# Changing a nanobody against a VapC toxin

The binder covers a largely hydrophobic patch on a VapC family toxin from a type II toxin-antitoxin system of Hymenobacter sp. Helices and a strand form the patch, with charged residues along its rim. All structures and binding changes described here are computational predictions, not laboratory observations.

Target: MSGRFLLDTNIIIAFLGREPAVLAHLTQAEYFAISCITAGELRYGAHNSGRVEANPHRIDELLRDAIVLGYDEQTSDLYARCKINLKRKGRPINENDLWIAATAMQHGLTLVSRDNDFAATDNLSLVRW

Starting nanobody: QVQLVESGGGSVQAGGSLRLSCAASGNTGLLLAMGWFRQGPGKEREGVASIILVDGSTYYTDSVKGRFTISQDNAKNTIYLQMNSLKPEDTAMYFCAGRGFGGLLRNGEESYRYWGRGTQVTVSS

A model of the two together, with the target as the first chain:
């Protein structure tokens, strides 16, 4: 079944590196997007890295094609609820990951990430590719 | 950006064959799929055939199934359309198209961001 996905930074890097499993999942997806937070991470990583496949020019071209989701007051509410829930569990995650999780929940998207830190997040649809 | 360049169009008698080529250049790593569309005189553009680049899966519109074959050469970033048993109704401008890194909810023409200029195929009776 096709799905509706929000892609984390490591998945985008894997796509640029032509990993066959990631390419196959993307071609079968009904919809996929990235958060503006992930776009920022990609741009920062490109400036900070000498990697040919992820240089600033290649990232700019990818972002031109991509659906990039911003955040608003609903995102901030989901962020706060997610943050307090994880604090109460003793399982805090970094600020960028909180905003990415909130974006996924806001838009009803399944987050695709290779980061185990998301596992403690309630009400987050999560898969690993 | 991705650029798509078609070749192989021309005129042929009904029952004949032609082979179209489409070479992709530029940032071809963004491409997930490629395909062929056509637009006949006074008609809307319609999908003809498509191929998923990673695994080679193909799709054909019913009117060409069994007569046309889409294929790829991964090393050359090129797809082909082998058109056999051509009919006058196959006369059209044929466009190569590429699906980039955009997650769209809808299938068809809207999923394709990159387009070639087209190559004319004319089939006379």
């Amino acid at each position: 079944m096709s799905g509706r996905f929000l892609l984390d930074t490591n998945i985008i890097i894997a796509f640029l590196g032509r990993e066959p499993a990631v390419l196959a999942h993307l071609t079968q997806a009904e919809y996929f997007a990235i958060s503006c937070i992930t776009a920022g991470e990609l741009r920062y990583g490109a400036h900070n890295s000498g990697r040919v496949e992820a240089n600033p020019h290649r990232i700019d071209e990818l972002l031109r094609d991509a659906i990039v989701l911003g955040y608003d007051e609903q995102t901030s509410d989901l962020y706060a609820r997610c943050k307090i829930n994880l604090k109460r569990k003793g399982r805090p995650i970094n600020e960028n990951d909180l905003w990415i999780a909130a974006t996924a929940m806001q838009h009803g998207l399944t987050l695709v990430s290779r980061d185990n830190d998301f596992a403690a997040t309630d009400n987050l649809s999560l898969v690993r590719w | 950006q991705v650029q798509l360049v078609e070749s192989g169009g021309g005129s042929v008698q009904a029952g004949g064959s032609l082979r179209l080529s489409c070479a992709a250049s530029g940032n071809t790593g963004l491409l997930l799929a490629m395909g062929w569309f056509r637009q006949g005189p006074g008609k809307e553009r319609e999908g003809v055939a498509s191929i998923i680049l990673v695994d080679g899966s193909t799709y054909y519109t019913d009117s060409v199934k069994g007569r046309f074959t889409i294929s790829q050469d991964n090393a050359k970033n090129t797809i082909y359309l082998q058109m056999n048993s051509l009919k006058p109704e196959d006369t059209a401008m044929y466009f190569c198209a590429g699906r980039g890194f955009g997650g769209l909810l809808r299938n068809g023409e809207e999923s394709y961001r990159y387009w070639g200029r087209g190559t004319q195929v004319t089939v006379s009776s």

Numbering is sequential along each chain. At the start, the binder's CDR1 touches target R18, L26, T27, F32, E61 and L62, and CDR2 touches target L23, A24 and T27. CDR3 meets target I12, F15, F32, L62, D65 and A66. Each mutant is made from the best design so far and compared with it. Changed positions are always the binder's.

1. Q: Binder G102, in CDR3, only grazes target F32 and D65. Is G to R at position 102 likely to harm binding? A: No, it is predicted to help, and R102 is kept. Arginine also only grazes those residues, but binder L30 and L32 now pack against target F15, and binder V2 gains a backbone hydrogen bond to target E61. The benefit may be indirect, or reflect positive charge near acidic target D65.

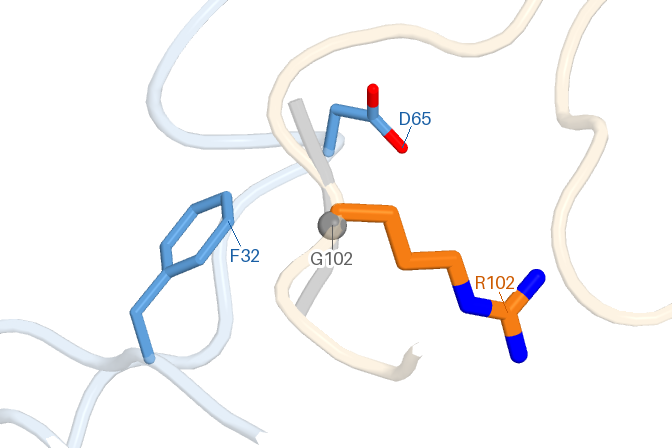
G to R at position 102 near target F32 and D65, with the old side chain gray, the new one orange and target residues blue. Only one of the repeated predictions is pictured each time, with dashes for its possible hydrogen bonds; the text counts only contacts that most of the models share.

2. Q: Binder G103, in CDR3, shares a backbone hydrogen bond with target F32. Could G to I at position 103 boost binding? A: No, predicted binding falls sharply. Isoleucine packs against target F32, but the hydrogen bond goes, and binder F101 loses target L26. A bulky branched side chain may push the loop out of place.

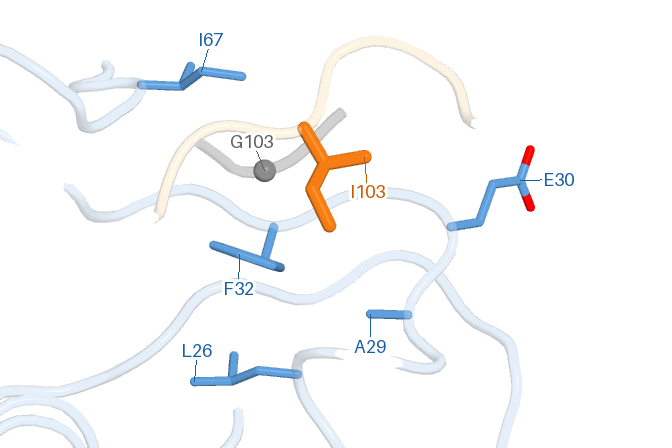
G to I at position 103, with target E30, F32 and I67.

3. Q: Binder F101, in CDR3, fills a pocket of target L7, I12, F15, L26, F32, L62 and A66, and its backbone bonds to target D65. Which way does affinity move with F to E at position 101? A: Steeply downward, in the prediction. The mutant has no reliable bound position, probably because burying a charge among hydrophobic side chains is costly.

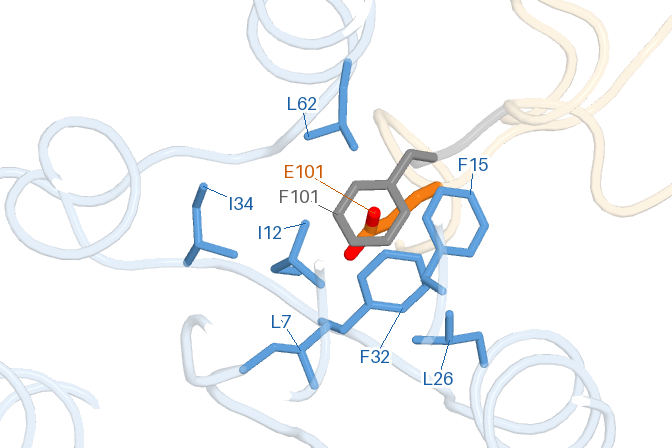
F to E at position 101, overlaid on the earlier design's pose, with target I12, F15, F32 and L62.

4. Q: Binder L105, in CDR3, packs against target A29 and E30 and shares a backbone hydrogen bond with the latter. Would a mutant with L to V at position 105 outcompete the best design so far? A: Plausibly not; they are predicted to be evenly matched, and L105 stays. Valine loses target A29 but keeps both interactions with target E30, which may be the ones that matter.

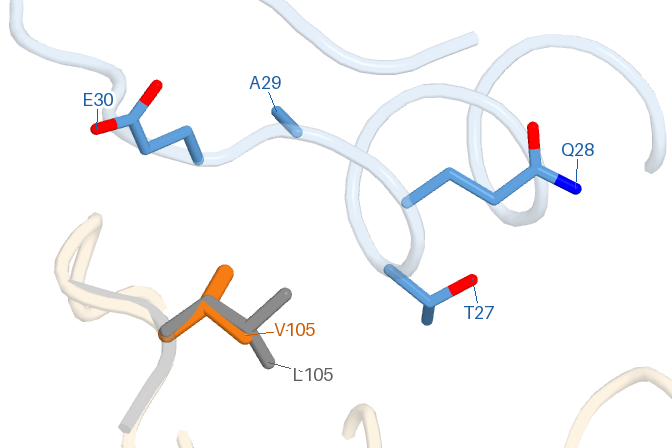
L to V at position 105, with target A29 and E30.

5. Q: In CDR3, binder R99 hydrogen-bonds to the backbone of target T27, and binder F101 fills the pocket. Are R to L at position 99 and F to I at position 101 likely to harm binding? A: Yes, the predicted harm is large, and no dependable complex emerges. Leucine cannot make arginine's side-chain hydrogen bond, and isoleucine may fit the pocket poorly, but their effects cannot be separated.

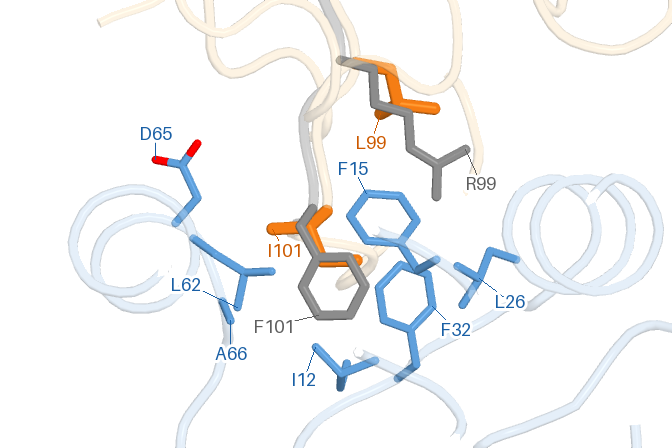
R to L at position 99 and F to I at position 101, with target F15, L26, F32 and L62.

6. Q: Binder F101 occupies the pocket, and binder G103 bonds to the backbone of target F32. Could F to L at position 101 with G to P at position 103 boost binding? A: Yes, predicted binding improves, and both changes are kept. Leucine touches less of the pocket: target F15, L26, F32 and L62. Proline gives up the hydrogen bond but packs against target Y31, F32 and I67, and binder L30 gains target R58. Proline may also stiffen the loop, though this mutant cannot assign the credit.

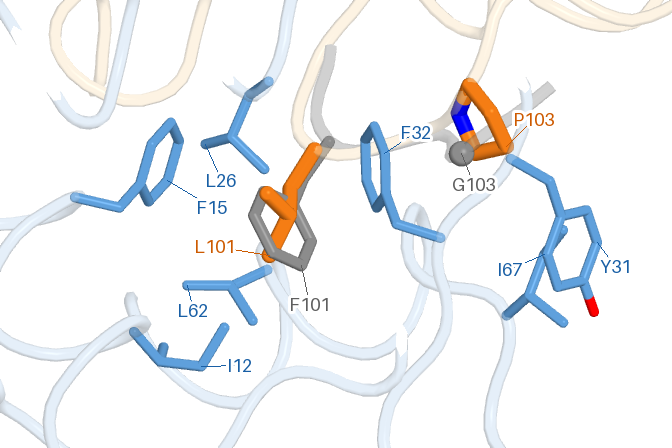
F to L at position 101 and G to P at position 103, with target F15, Y31, F32 and I67.

7. Q: Binder V54, in CDR2, packs against target L23. Which way does affinity move with V to H at position 54? A: Upward, by prediction, and H54 joins R102, L101 and P103 in the best design so far. Histidine touches target L23, A24 and T27, so its larger, flat ring probably covers more of this helix.

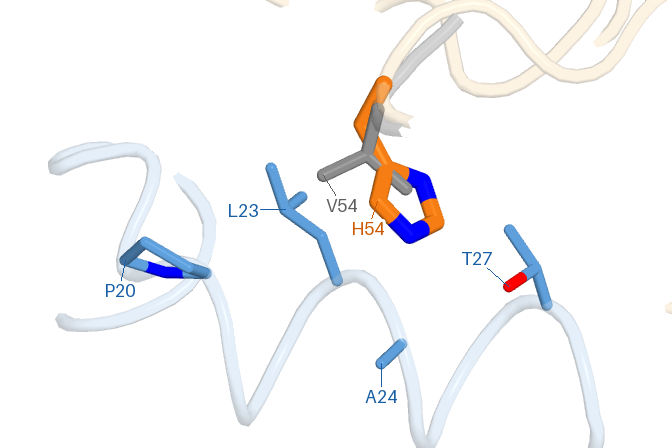
V to H at position 54, with target L23, A24 and T27.

8. Q: In CDR3, binder G100 brushes target D65, and binder L101 sits in the pocket. Would G to P at position 100 with L to I at position 101 outcompete the best design so far? A: No, this mutant is predicted to lose. Proline packs against target D65, isoleucine trades target L26 for A66, and binder L30 loses target E61 and L62. Either a constrained backbone or isoleucine's different branching could shift the loops.

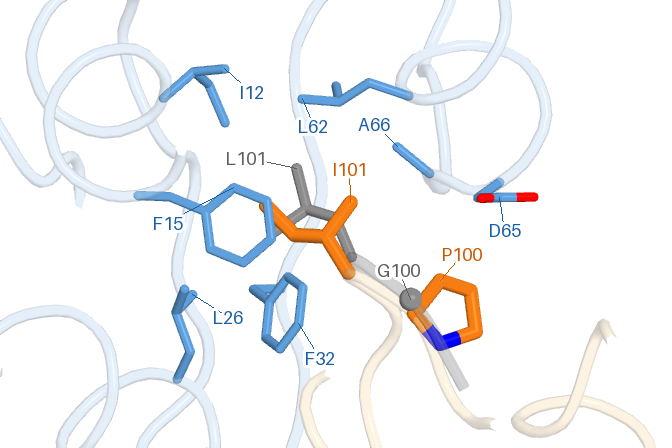
G to P at position 100 and L to I at position 101, with target L26, L62, D65 and A66.

9. Q: Binder T28, in CDR1, has no lasting target contact, while binder L101 touches target F15, L26, F32 and L62. Are T to I at position 28 and L to F at position 101 likely to harm binding? A: No, they are predicted to be neutral, and neither is kept. Binder I28 finds no steady partner. Phenylalanine adds target L7, I12 and A66, including a backbone hydrogen bond to A66, so leucine may already fill the pocket well enough.

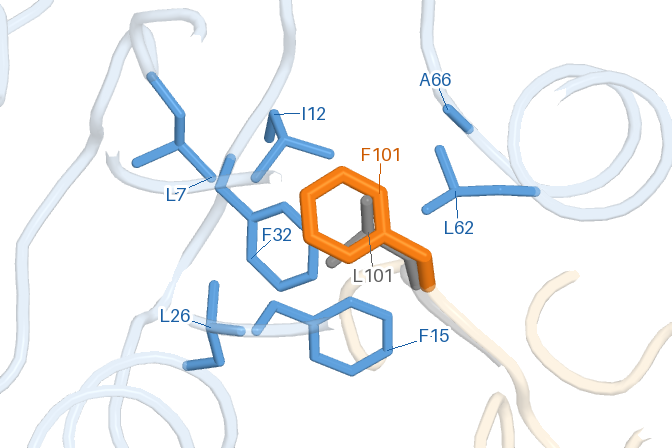
L to F at position 101, with target L7, I12, F15 and A66.

10. Q: The backbone of binder L31, in CDR1, bonds to target R18, and binder L104, in CDR3, grazes target E30. Could L to N at position 31 with L to A at position 104 boost binding? A: No, predicted binding is much weaker. Asparagine only brushes target R18, alanine still grazes target E30, and binder V2 and Y114 lose contacts with target E61. These modest losses do not fully explain the drop; either leucine might support the binder's loops.

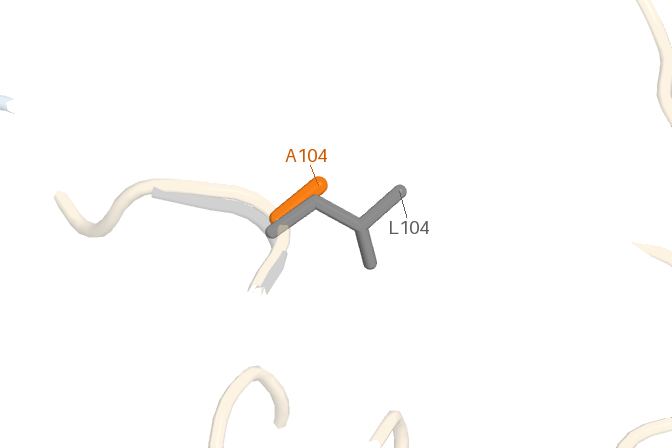
L to A at position 104, with no target residue near enough to draw.

11. Q: Binder L31 bonds through its backbone to target R18, and binder L101 lies in the pocket. Which way does affinity move with L to M at position 31 and L to F at position 101? A: Predicted affinity stays about level, and neither change is kept. Phenylalanine again reaches more of the pocket, while methionine loses the hydrogen bond. That bond may be dispensable, or the changes may offset each other.

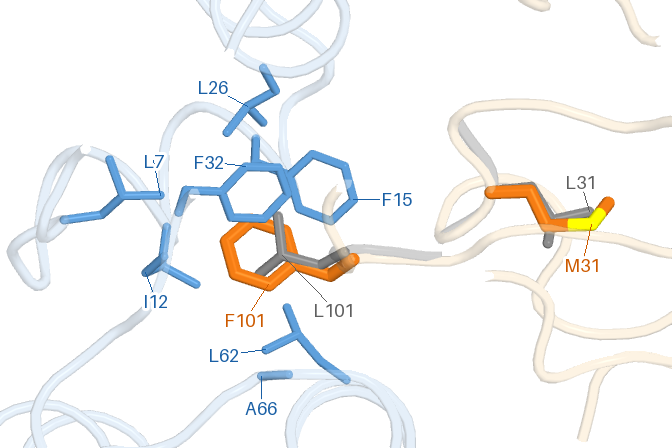
L to M at position 31 and L to F at position 101, with target I12, F15, F32 and L62.

12. Q: Binder P103 packs against target Y31, F32 and I67. Would a mutant with P to T at position 103 outcompete the best design so far? A: No, it is predicted to lose badly. Threonine only skims target E30, Y31 and I67, and a new salt bridge between binder R113 and target D65 does not compensate. Proline's snug fit seems hard to replace.

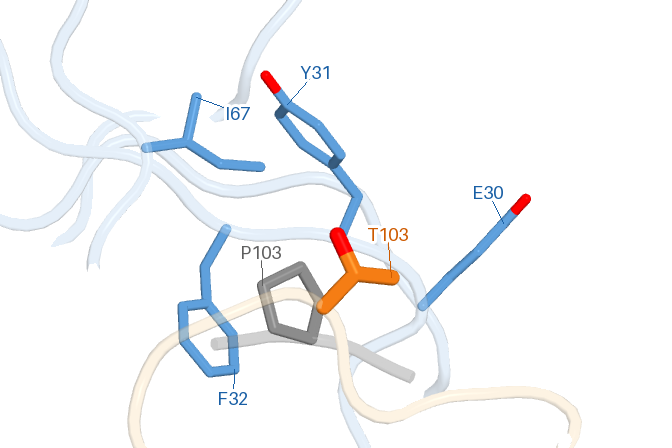
P to T at position 103, with target Y31, F32 and I67.

13. Q: Binder L32, in CDR1, packs against target F15 and T27. Is L to K at position 32 likely to harm binding? A: Yes, severely, according to the prediction. The mutant cannot be placed on the target with confidence, probably because lysine brings charge to the hydrophobic patch.

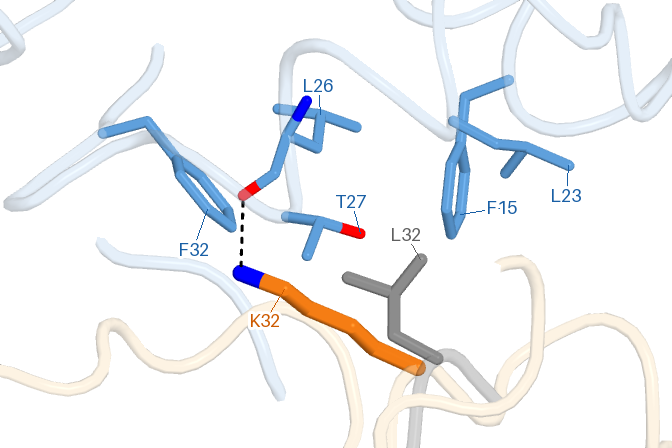
L to K at position 32, with target F15, L26 and T27.

14. Q: Binder L101 touches target F15, L26, F32 and L62. Could L to A at position 101 boost binding? A: No, a large loss is predicted. Alanine packs only against target F15, although its backbone gains a hydrogen bond to target D65. It probably leaves much of the pocket empty.

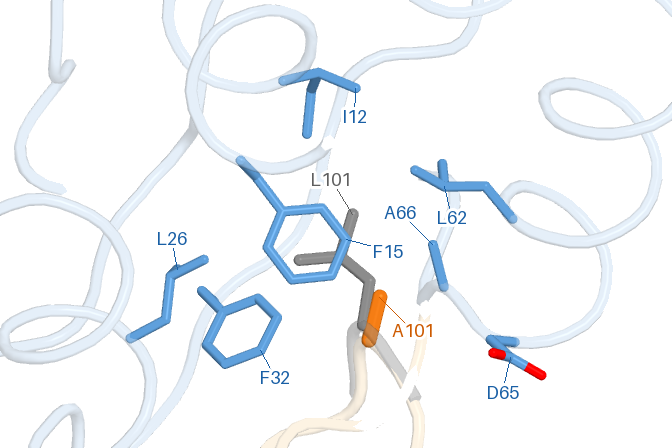
L to A at position 101, with target F15, L26, F32 and L62.

15. Q: Binder R113, in CDR3, hydrogen-bonds to the backbone of target R64. Which way does affinity move with R to N at position 113? A: Essentially nowhere, by prediction, and R113 stays. Asparagine loses that bond and packs against target D65 instead, suggesting that this rim position does not need a positive charge.

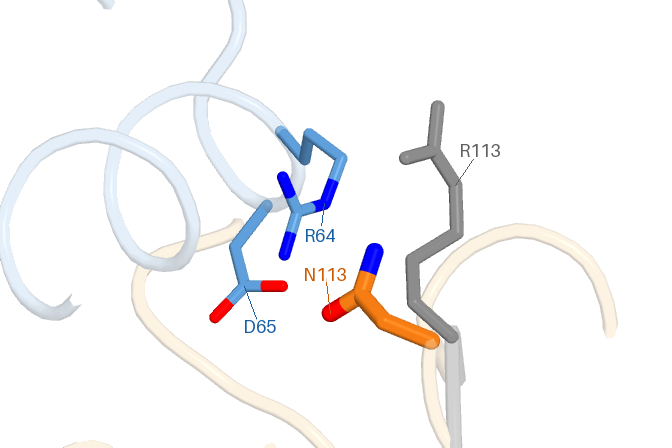
R to N at position 113, with target R64 and D65.

16. Q: Binder P103 rests on target Y31, F32 and I67. Would a mutant with P to F at position 103 outcompete the best design so far? A: No, it is predicted to fall far behind. Phenylalanine packs only against target Y31, and CDR1 loses contacts with target R18 and R58. The ring is probably too large for this spot.

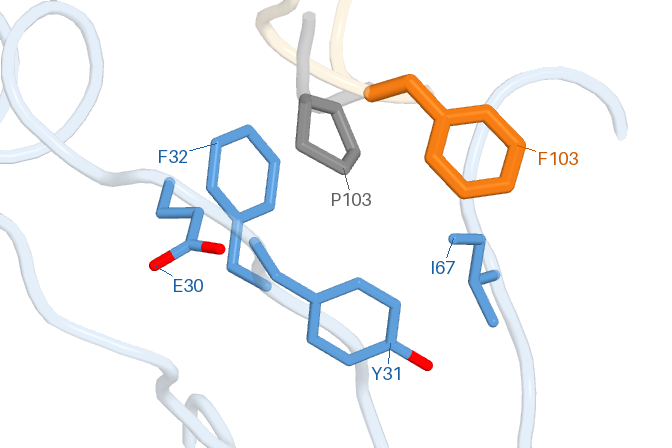
P to F at position 103, with target Y31, F32 and I67.

17. Q: Binder P103 contacts target Y31, F32 and I67. Is P to G at position 103 likely to harm binding? A: Yes, predicted binding weakens, though less than with threonine or phenylalanine. Glycine restores the backbone hydrogen bond to target F32 but loses proline's packing, and binder Y114 lets go of target D65. This single reversal suggests that proline contributed to the gain in mutant 6.

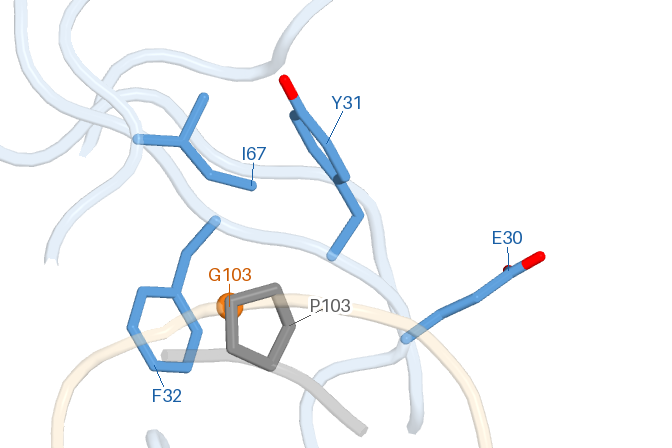
P to G at position 103, with target Y31, F32 and I67.

The best design overall is mutant 7, carrying H54, L101, R102 and P103. It is predicted to bind far better than the starting nanobody, with a confidently modelled interface.

Final nanobody: QVQLVESGGGSVQAGGSLRLSCAASGNTGLLLAMGWFRQGPGKEREGVASIILHDGSTYYTDSVKGRFTISQDNAKNTIYLQMNSLKPEDTAMYFCAGRGLRPLLRNGEESYRYWGRGTQVTVSS

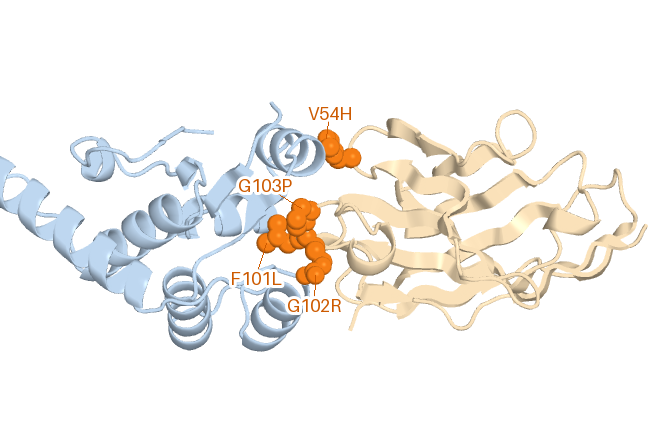
The final complex, with the target pale blue, the binder pale orange and side chains that differ from the start as orange spheres.

The predictions favor a binder that anchors in the pocket formed by target F15, L26, F32 and L62. Binder position 101 does this with leucine or phenylalanine. Alanine and glutamate fare badly there, and isoleucine appears only in losing pairs of changes. Nearby, binder position 32 favors leucine over lysine.

Binder position 103 favors proline against target Y31, F32 and I67, with glycine second and isoleucine, threonine and phenylalanine far behind. Histidine at binder position 54 covers target L23, A24 and T27. Arginine beats glycine at binder position 102, and in the final design it hydrogen-bonds to the backbone of target D65. Binder N27 and Y114 add hydrogen bonds along the acidic rim of target E61 and D65, while binder positions 105 and 113 tolerate the changes tried.

Overall, the predictions favor close-fitting hydrophobic side chains at the center and polar contacts at the edge. They argue against buried charge, an underfilled pocket and bulk at binder position 103.